# Nanobody design against an Asp23/Gls24 family envelope stress response protein

Target, from unclassified Lachnospiraceae (possibly one domain of the protein): MDYEKNINCERHVKIANDVVGKIAAIAALEVEGVSAMGNNITTEIMGKVGMKNLMKNVKVEILSGKVNVELAITVDYGMNIPGLSQNVQTRVKQAIENMTSLEVGDVNVRIAGINLVKED

Starting nanobody, numbered sequentially along the chain: QVQLQESGGGLVQPGGSLRLSCAASGRIFKNYTSSWFRQAPGKEREFVAVAFSRVDYTFYADSVQGRFTVSRDDAKNTVYLQMNSLKPEDTAVYYCAIDEPRPDYGLTEYWGQGTQVTVSS

The two are predicted to dock like this:
């Protein structure tokens, strides 16, 4: 049988990191009450500049086949932040596990801003 | 309760095409994520494709990238999976799934019964 695949998991994982990071960012934006990734508010998520900005606000670390994610988000004014943060954690975890078959460890959500413009 | 009904499966030769449909009955979903999964005999269920609702974006498994396309027709309350350039390894039961957010910070997950796709010479 071939060698153990314990060596350089970090290299293998870094090749996949932009895919995992993209999944995480998009899943977070699916949560009602999340206005933007990071502290910049934008209405155009799928543009070339918008996607690069999304990726800057996601950190992905894959260690021993387990994914840890840190997200920085802007939330709508008046949101229940603990509840919204839990929603983001749940959606991101489910999305990564469903799409990549990787096990998710921690999803850390940081509130980088509050969108003061009221919107439905 | 909402029910999902897949259709469009069948027997096709390698290189052929099929379009799977997933029709929802009972109500129209508004803010939902739609996904396709597949399961071959003796194997674990695997992800095929996902389409997000708030973000207009789709992801595909590497094994189907460039060959499969997800779309939807909201007027018909139906989600589609267009499968081109089919290979024997695409043989599986294909499942449609929809995830709908709940007010209690969870998700309600709806699944169809599956439709068989067989790619064989």
């Amino acid at each position: 049988m071939d060698y153990e695949k314990n060596i350089n998991c970090e290299r293998h994982v870094k090749i996949a990191n932009d895919v995992v990071g993209k999944i995480a960012a998009i899943a977070a934006l699916e949560v009602e009450g999340v206005s933007a990734m990071g502290n910049n508010i934008t209405t155009e998520i799928m543009g070339k500049v918008g996607m690069k900005n999304l990726m800057k606000n996601v950190k992905v670390e894959i260690l021993s086949g387990k994914v840890n994610v840190e997200l920085a988000i802007t939330v709508d004014y008046g949101m229940n932040i603990p509840g919204l943060s839990q929603n983001v954690q749940t959606r991101v975890k489910q999305a990564i596990e469903n799409m990549t078959s990787l096990e998710v460890g921690d999803v850390n959500v940081r509130i980088a801003g509050i969108n003061l413009v009221k919107e439905d | 309760q909402v029910q999902l009904q897949e259709s469009g499966g069948g027997l096709v030769q390698p290189g052929g095409s099929l379009r799977l449909s997933c029709a929802a009955s009972g109500r129209i979903f508004k803010n939902y994520t739609s996904s396709w999964f597949r399961q071959a005999p003796g194997k674990e269920r695997e992800f095929v494709a996902v389409a997000f609702s708030r973000v207009d974006y789709t992801f595909y498994a590497d094994s189907v990238q460039g060959r499969f396309t997800v779309s939807r027709d909201d007027a018909k309350n139906t989600v589609y999976l267009q499968m081109n350039s089919l290979k024997p390894e695409d043989t599986a039961v294909y499942y449609c799934a929809i995830d709908e957010p709940r007010p209690d910070y969870g998700l309600t997950e709806y699944w169809g019964q599956g439709t068989q796709v067989t790619v064989s010479s």

All structures and binding outcomes here are computed predictions, with no affinity measurements behind them.

## CDR2 and the target helix around Ile26

The first mutant carries Phe52→Leu in CDR2 and is predicted to impair binding severely. In the starting design, which serves as the baseline, the ring of Phe52 rests against the target's Ile26, Glu30 and Met99. With leucine, the nanobody can no longer be placed on the target with confidence. Leucine is still hydrophobic, so the site probably needs the size and flat face of a ring as well.

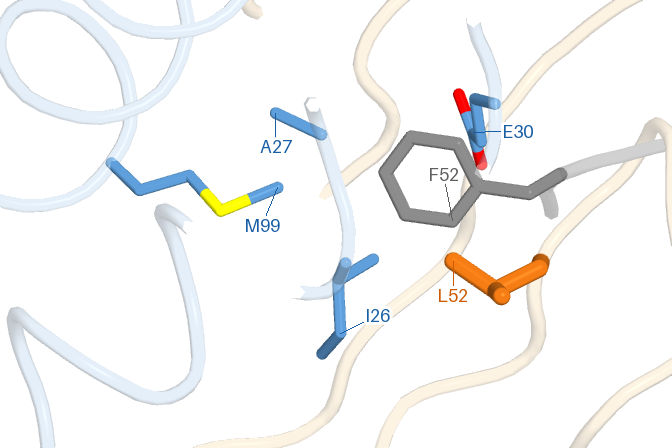
Phe52→Leu, with the old side chain in gray, the new one in orange and the target's Ile26, Ala27, Glu30 and Met99 in blue. The close-ups each come from a single predicted structure, whose polar contacts are dashed; the text counts only contacts that most of the models share.

Pairing Ser53→His in CDR2 with Asp99→Thr in CDR3 is predicted to improve binding. Histidine gives up the serine side chain's hydrogen bond to the target's Glu30 but keeps the one made through the backbone. Asp99 only grazes the target's Gln94, while threonine grazes Arg91 too, and the binder's Arg54 gains a hydrogen bond to the backbone of target Val34. These small shifts do not show which replacement helps. Both enter the baseline.

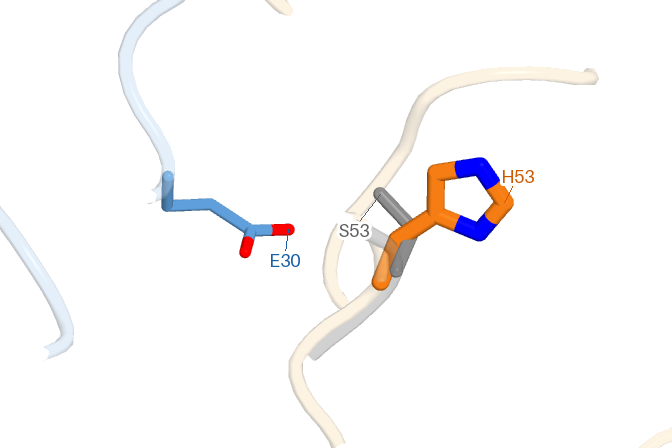
Ser53→His beside the target's Glu30.

With Tyr57→Glu in CDR2, binding is predicted to be greatly impaired. The tyrosine lies against the target's Ile26, whereas the glutamate mutant has no reliable bound position. A charged, flexible side chain is presumably a poor substitute for an aromatic ring on this nonpolar surface.

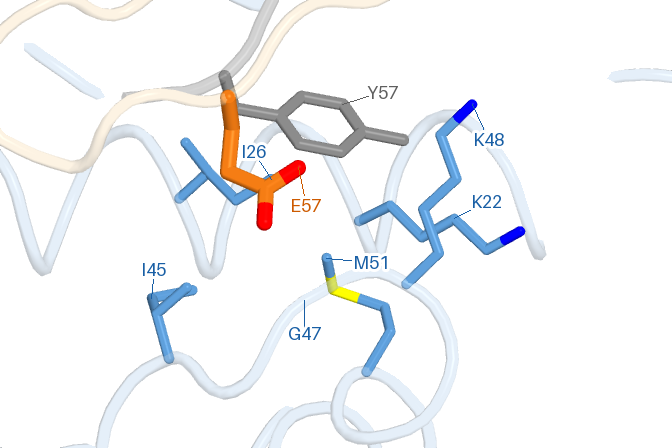
Tyr57→Glu near the target's Lys22, Ile26, Ile45 and Met51.

The next mutant combines Thr33→Asp in CDR1 with Arg54→Leu and Phe59→Asp in CDR2, and is predicted to impair binding sharply. In the baseline, Thr33 hydrogen-bonds to the target's Arg91, Arg54 bonds to the backbone of target Leu29 and Val34, and Phe59 covers target Lys22, Ile23, Ile26 and Met99. The mutant's placement is uncertain. Leucine has no side-chain hydrogen bond donor, and aspartate at 59 would bring charge to a largely nonpolar patch, but the effects cannot be separated.

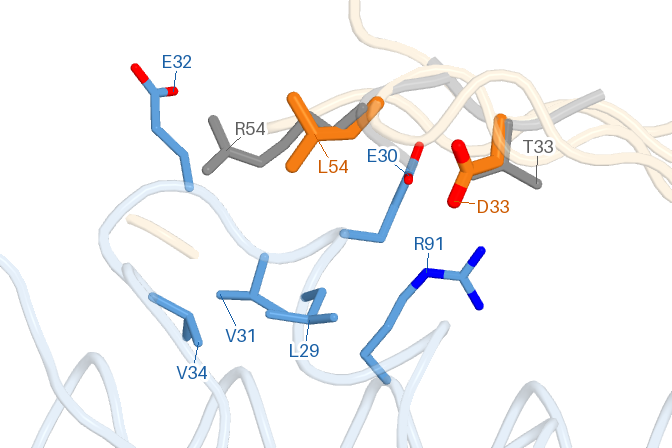
Arg54→Leu and Thr33→Asp overlaid on the baseline's pose, with the target's Leu29 to Glu32, Val34 and Arg91.

Tyr57→Trp is predicted to impair binding. Tryptophan keeps the tyrosine's contact with the target's Ile26, but the binder's nearby Phe59 comes away from target Lys22 and Ile23. The larger ring may disturb its neighbor. Taken with the glutamate mutant, this suggests that position 57 suits an aromatic of about tyrosine's size.

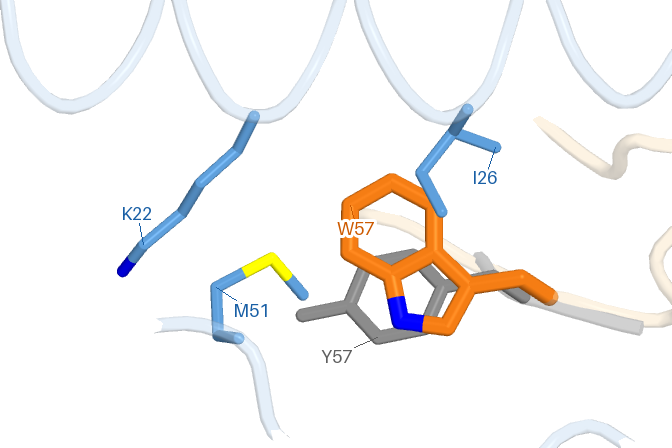
Tyr57→Trp with the target's Lys22, Ile26 and Met51.

## CDR3, CDR2 and the target loop after Glu30

In CDR3, Pro101→Ile is predicted to improve binding. Proline makes no consistent contact with the target, while isoleucine reaches its Arg91. Arginine has a long hydrocarbon stem below its charged tip, and covering that stem is a plausible source of the gain. Elsewhere, the binder's Asn31 gains a hydrogen bond to target Glu32, and Arg54 loses its bond to the backbone of target Val34. Ile101 is carried forward.

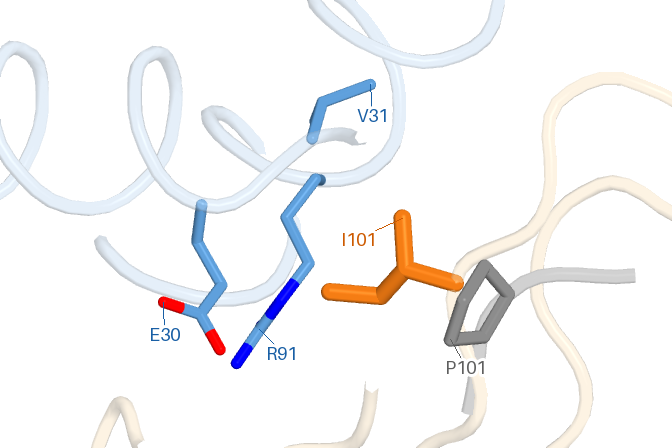
Pro101→Ile with the target's Glu30, Val31 and Arg91.

Two reversions, His53→Ser and Ile101→Pro, together with Pro103→Leu in CDR3, are predicted to impair binding heavily. In the baseline, the backbone of His53 bonds to the target's Glu30, Ile101 leans on Arg91 and Pro103 just brushes Asn87. No dependable complex emerges for the mutant. Giving up the isoleucine probably costs something, though either of the other replacements could contribute.

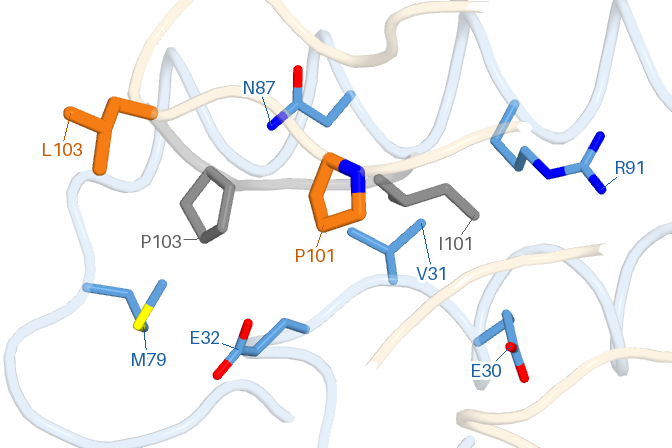
Ile101→Pro and Pro103→Leu overlaid on the baseline's pose, with the target's Glu30, Val31, Glu32, Asn87 and Arg91.

For Arg54→Trp with Phe59→His, the prediction is strongly impaired binding. Arg54 lies along the target's Glu30 and Glu32, and Phe59 spans target Lys22, Ile23, Ile26 and Met99. The mutant cannot be positioned reliably. Tryptophan removes a positive charge from an acidic neighborhood, and histidine offers a smaller, more polar ring, so either could be responsible.

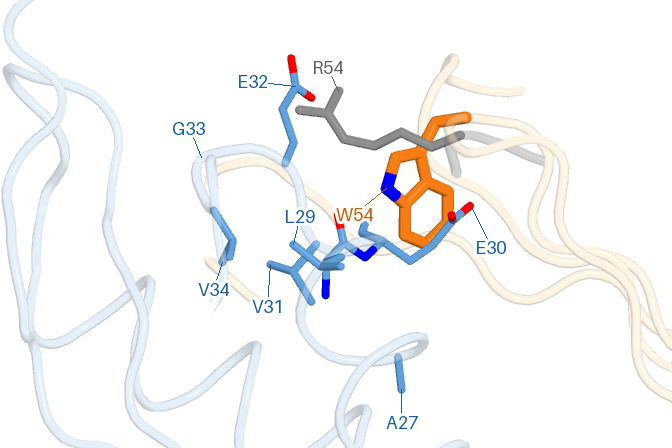
Arg54→Trp overlaid on the baseline's pose, with the target's Ala27 and Leu29 to Val34.

A mutant with Arg54→Lys, Thr99→Ser and Asp104→Pro is predicted to improve binding. Like arginine, lysine touches the target's Glu30 and bonds to it through the binder's backbone. It no longer rests on Glu32, but it hydrogen-bonds to the backbone of target Leu29, Val31 and Val34. Its compact ammonium group appears well suited to the carbonyl oxygens where the helix gives way to a loop. Ser99 forms a hydrogen bond to the target's Arg91, which threonine only grazed, and CDR3 position 104 has no lasting contact before or after. No single replacement can be credited, and all three join the baseline.

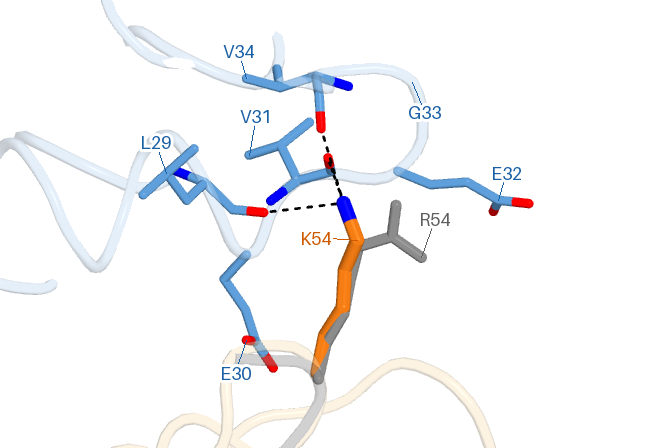
Arg54→Lys with the target's Leu29 to Val34.

## Around the target's Arg91 and Glu30

Thr33→Val, alone in CDR1, is predicted to impair binding severely. Threonine touches the target's Glu30 and hydrogen-bonds to its Arg91, and with valine the binding mode becomes uncertain. The two side chains have nearly the same shape, but valine has a methyl in place of the hydroxyl. That points to the hydroxyl as the feature needed between these charged residues.

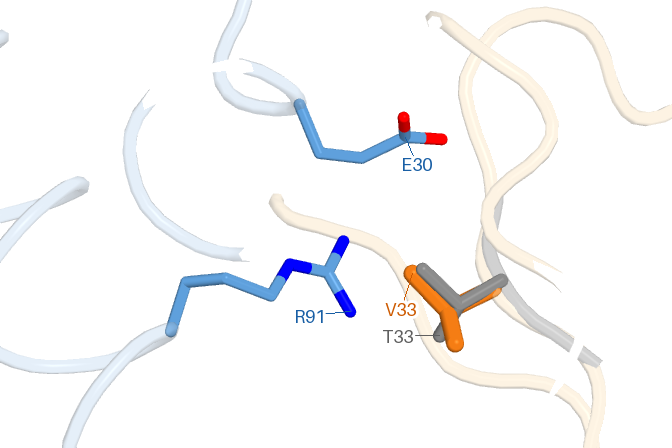
Thr33→Val overlaid on the baseline's pose, with the target's Glu30 and Arg91.

Binding is predicted to be much impaired by His53→Ser combined with Glu109→Asp in CDR3. In the baseline, His53 makes its backbone bond to the target's Glu30, and Glu109 hydrogen-bonds to target Gln94 and Asn98. The mutant yields no trustworthy complex. Aspartate keeps the charge but is one methylene shorter and may fall short of those amides, although the change at 53 could matter too.

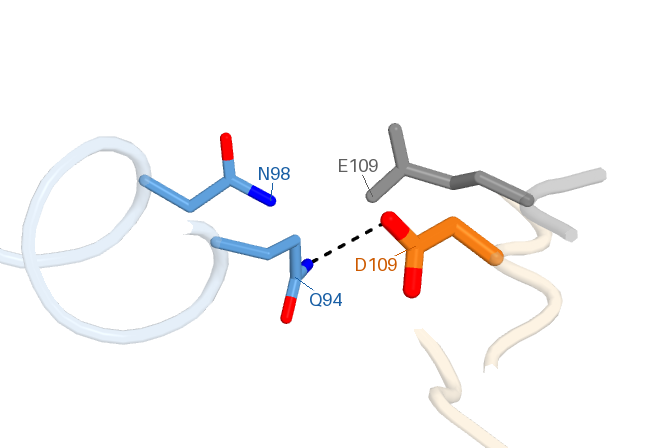
Glu109→Asp with the target's Gln94 and Asn98.

The CDR3 replacement Leu107→Asp is predicted to impair binding greatly. Leucine sits against the target's Thr90, Arg91 and Gln94, which aspartate hardly reaches. The binder's Lys54 also loses its bond to the backbone of target Val34, and Ile101 leaves target Asn87. New contacts from binder Val55 to target Ile26 and from binder Pro103 to target Glu32 do not compensate. Despite the nearby arginine, this spot seems to favor nonpolar bulk over negative charge.

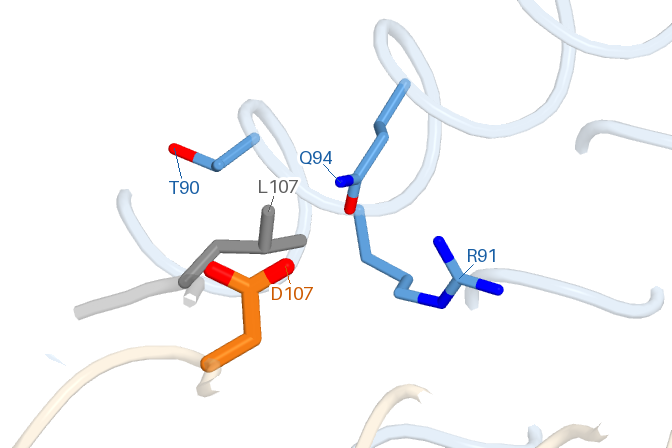
Leu107→Asp with the target's Thr90, Arg91 and Gln94.

Phe52→Val in CDR2 is predicted to impair binding by a wide margin. In this baseline the ring covers the target's Ile26, Ala27 and Glu30, and the valine mutant has no convincing bound position. As with leucine, a smaller aliphatic side chain probably leaves the space against the helix underfilled.

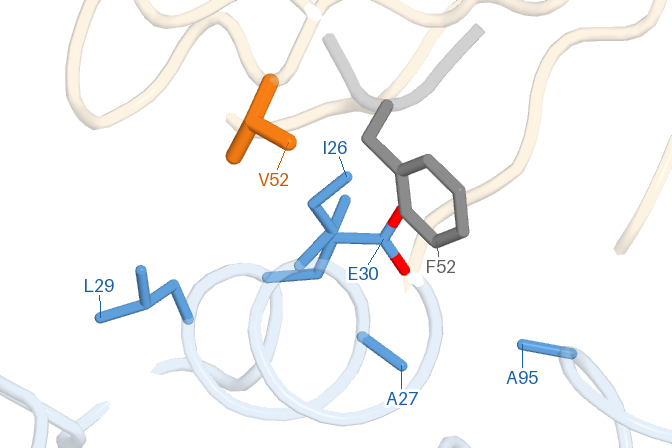
Phe52→Val with the target's Ile26, Ala27, Leu29, Glu30 and Ala95.

Ile101→Thr is predicted to impair binding sharply. Isoleucine contacts the target's Asn87 and Arg91, while threonine keeps only Asn87. The binder's Ser99 also loses its hydrogen bond to Arg91, though Val55 picks up target Ile26. Since neither threonine nor proline rests on the arginine, position 101 appears to need isoleucine's nonpolar reach.

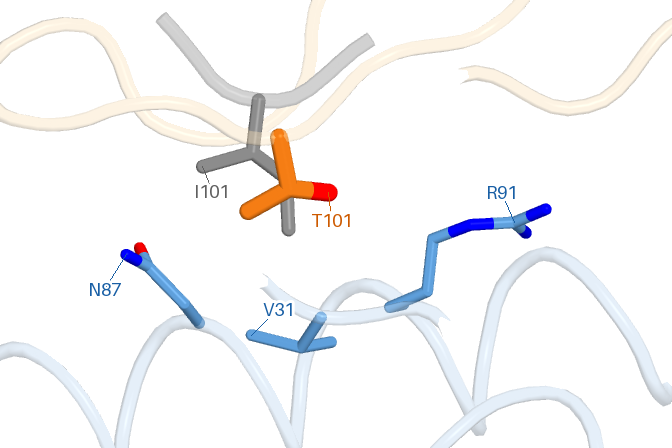
Ile101→Thr with the target's Val31, Asn87 and Arg91.

Together, Thr33→Val and Lys54→Arg are predicted to impair binding heavily. The nanobody shifts on the target, and Val33 retains neither the threonine's contact with Glu30 nor its hydrogen bond to Arg91. Arg54 still touches target Glu30, but of lysine's hydrogen bonds it keeps only the one to the Leu29 backbone. The binder's Phe59 also slips off target Ile26. Valine is already costly alone, so the arginine's share is unclear.

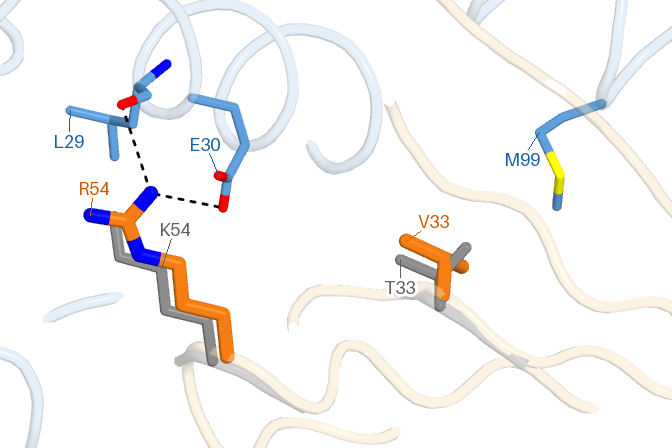
Lys54→Arg and Thr33→Val, with the baseline binder overlaid on the mutant's pose and the target's Leu29, Glu30 and Met99.

Another mutant joins Tyr32→His in CDR1 with Ile101→Leu and Glu109→Lys in CDR3, and its predicted binding is severely impaired. In the baseline, Tyr32 only skims the target's Glu30, Ile101 rests on Asn87 and Arg91, and Glu109 bonds to Gln94 and Asn98. The mutant's position is unresolved. Lysine cannot accept hydrogen bonds as glutamate does, and leucine branches differently from isoleucine, but none of the three replacements is isolated here.

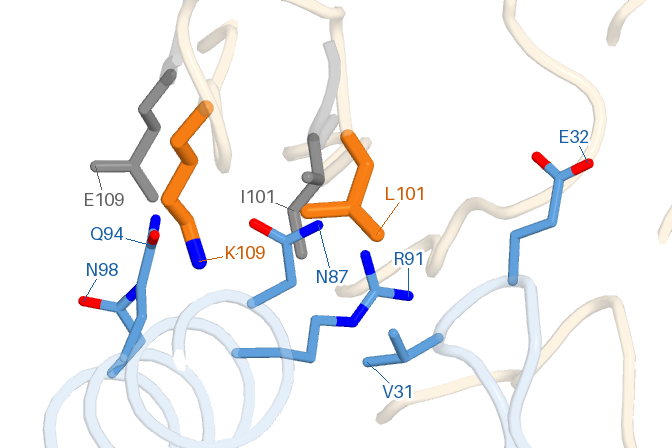
Ile101→Leu and Glu109→Lys with the target's Asn87, Arg91, Gln94 and Asn98.

## The target helix from Arg91 to Met99

Val50→Tyr in CDR2 is predicted to improve binding. Valine touches only the target's Met99, whereas tyrosine lies along Gln94, Ala95, Asn98 and Met99 and hydrogen-bonds to Arg91 and Gln94. It apparently fills space that valine leaves open, with a ring for the helix surface and a hydroxyl for the polar side chains. The binder's Phe52 gains contact with target Met99 and Val55 with target Ile26, while Tyr57 loses target Met51. This mutant becomes the baseline.

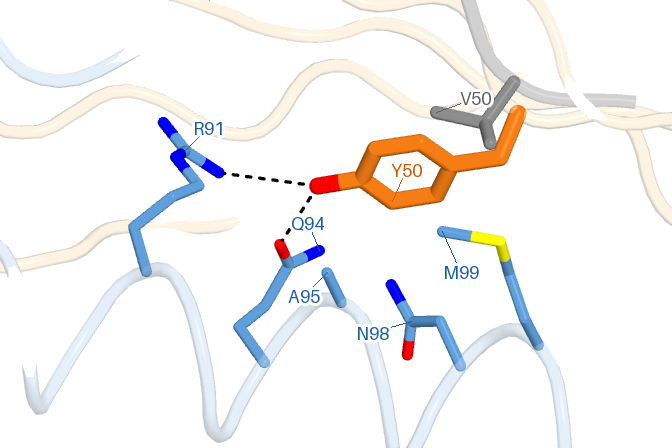
Val50→Tyr with the target's Arg91, Gln94, Ala95, Asn98 and Met99.

With Tyr32→Arg in CDR1, predicted binding is greatly impaired. Both side chains make only glancing contact with the target's Glu30 and Arg91, so direct contacts do not explain the result. The losses fall on other binder residues: Asn31 no longer bonds to target Glu32, Thr33 leaves target Glu30, and Tyr50 loses its bond to Arg91. Tyr32 may support the shape of CDR1, or the added positive charge may unsettle the target's arginine.

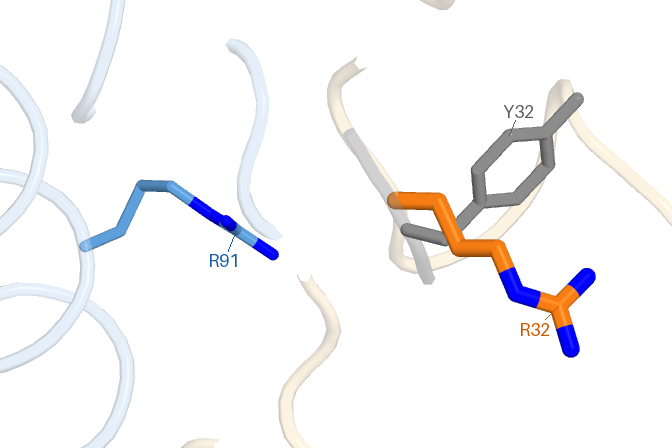
Tyr32→Arg beside the target's Arg91.

## The resulting design

The best design overall carries Val50→Tyr, Ser53→His, Arg54→Lys, Asp99→Ser, Pro101→Ile and Asp104→Pro relative to the start. It is predicted to bind far better than the starting nanobody, and its interface is modelled with confidence.

Final sequence: QVQLQESGGGLVQPGGSLRLSCAASGRIFKNYTSSWFRQAPGKEREFVAYAFHKVDYTFYADSVQGRFTVSRDDAKNTVYLQMNSLKPEDTAVYYCAISEIRPPYGLTEYWGQGTQVTVSS

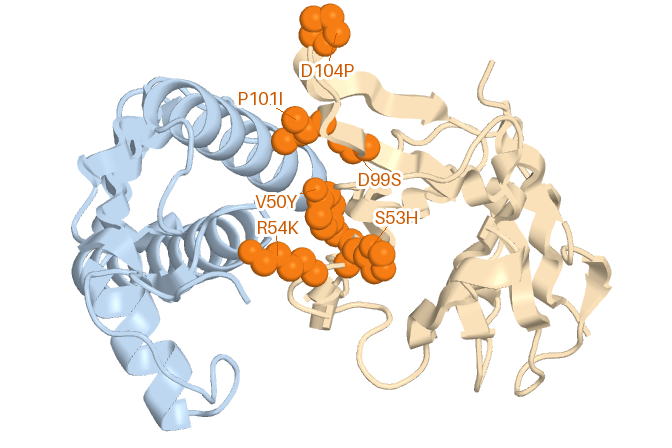
The whole final complex, with the target in pale blue, the binder in pale orange and the side chains that differ from the start as orange spheres.

## What this target wants from a binder

The predictions favor aromatic cover for the target's Ile23, Ile26, Ala27, Ala95 and Met99, supplied by the binder's Tyr50, Phe52, Tyr57 and Phe59. Tyrosine at 50 adds hydrogen bonds to target Arg91 and Gln94. Position 59 is changed only in combinations, so its case is less direct. Framework residues Phe37 and Phe47 touch target Asn98 and Met99 but remain untested.

Around the target's Arg91, the favored arrangement pairs small hydroxyl side chains at binder positions 33 and 99 with nonpolar Ile101 and Leu107, the latter lying on target Thr90 and Gln94. The target's Glu30 bonds to the backbone of binder residues 53 to 55, while binder Lys54 engages the target's backbone at Leu29, Val31 and Val34, and binder Glu109 reaches target Gln94 and Asn98. The preferences at 53, 54, 99 and 109 rest on modelled contacts and combined replacements.

The predictions argue against smaller aliphatic side chains at 52, acidic ones at 57 or 107, tryptophan at 57, loss of the hydroxyl at 33, threonine or proline at 101, and arginine at 32, even though that position scarcely meets the target.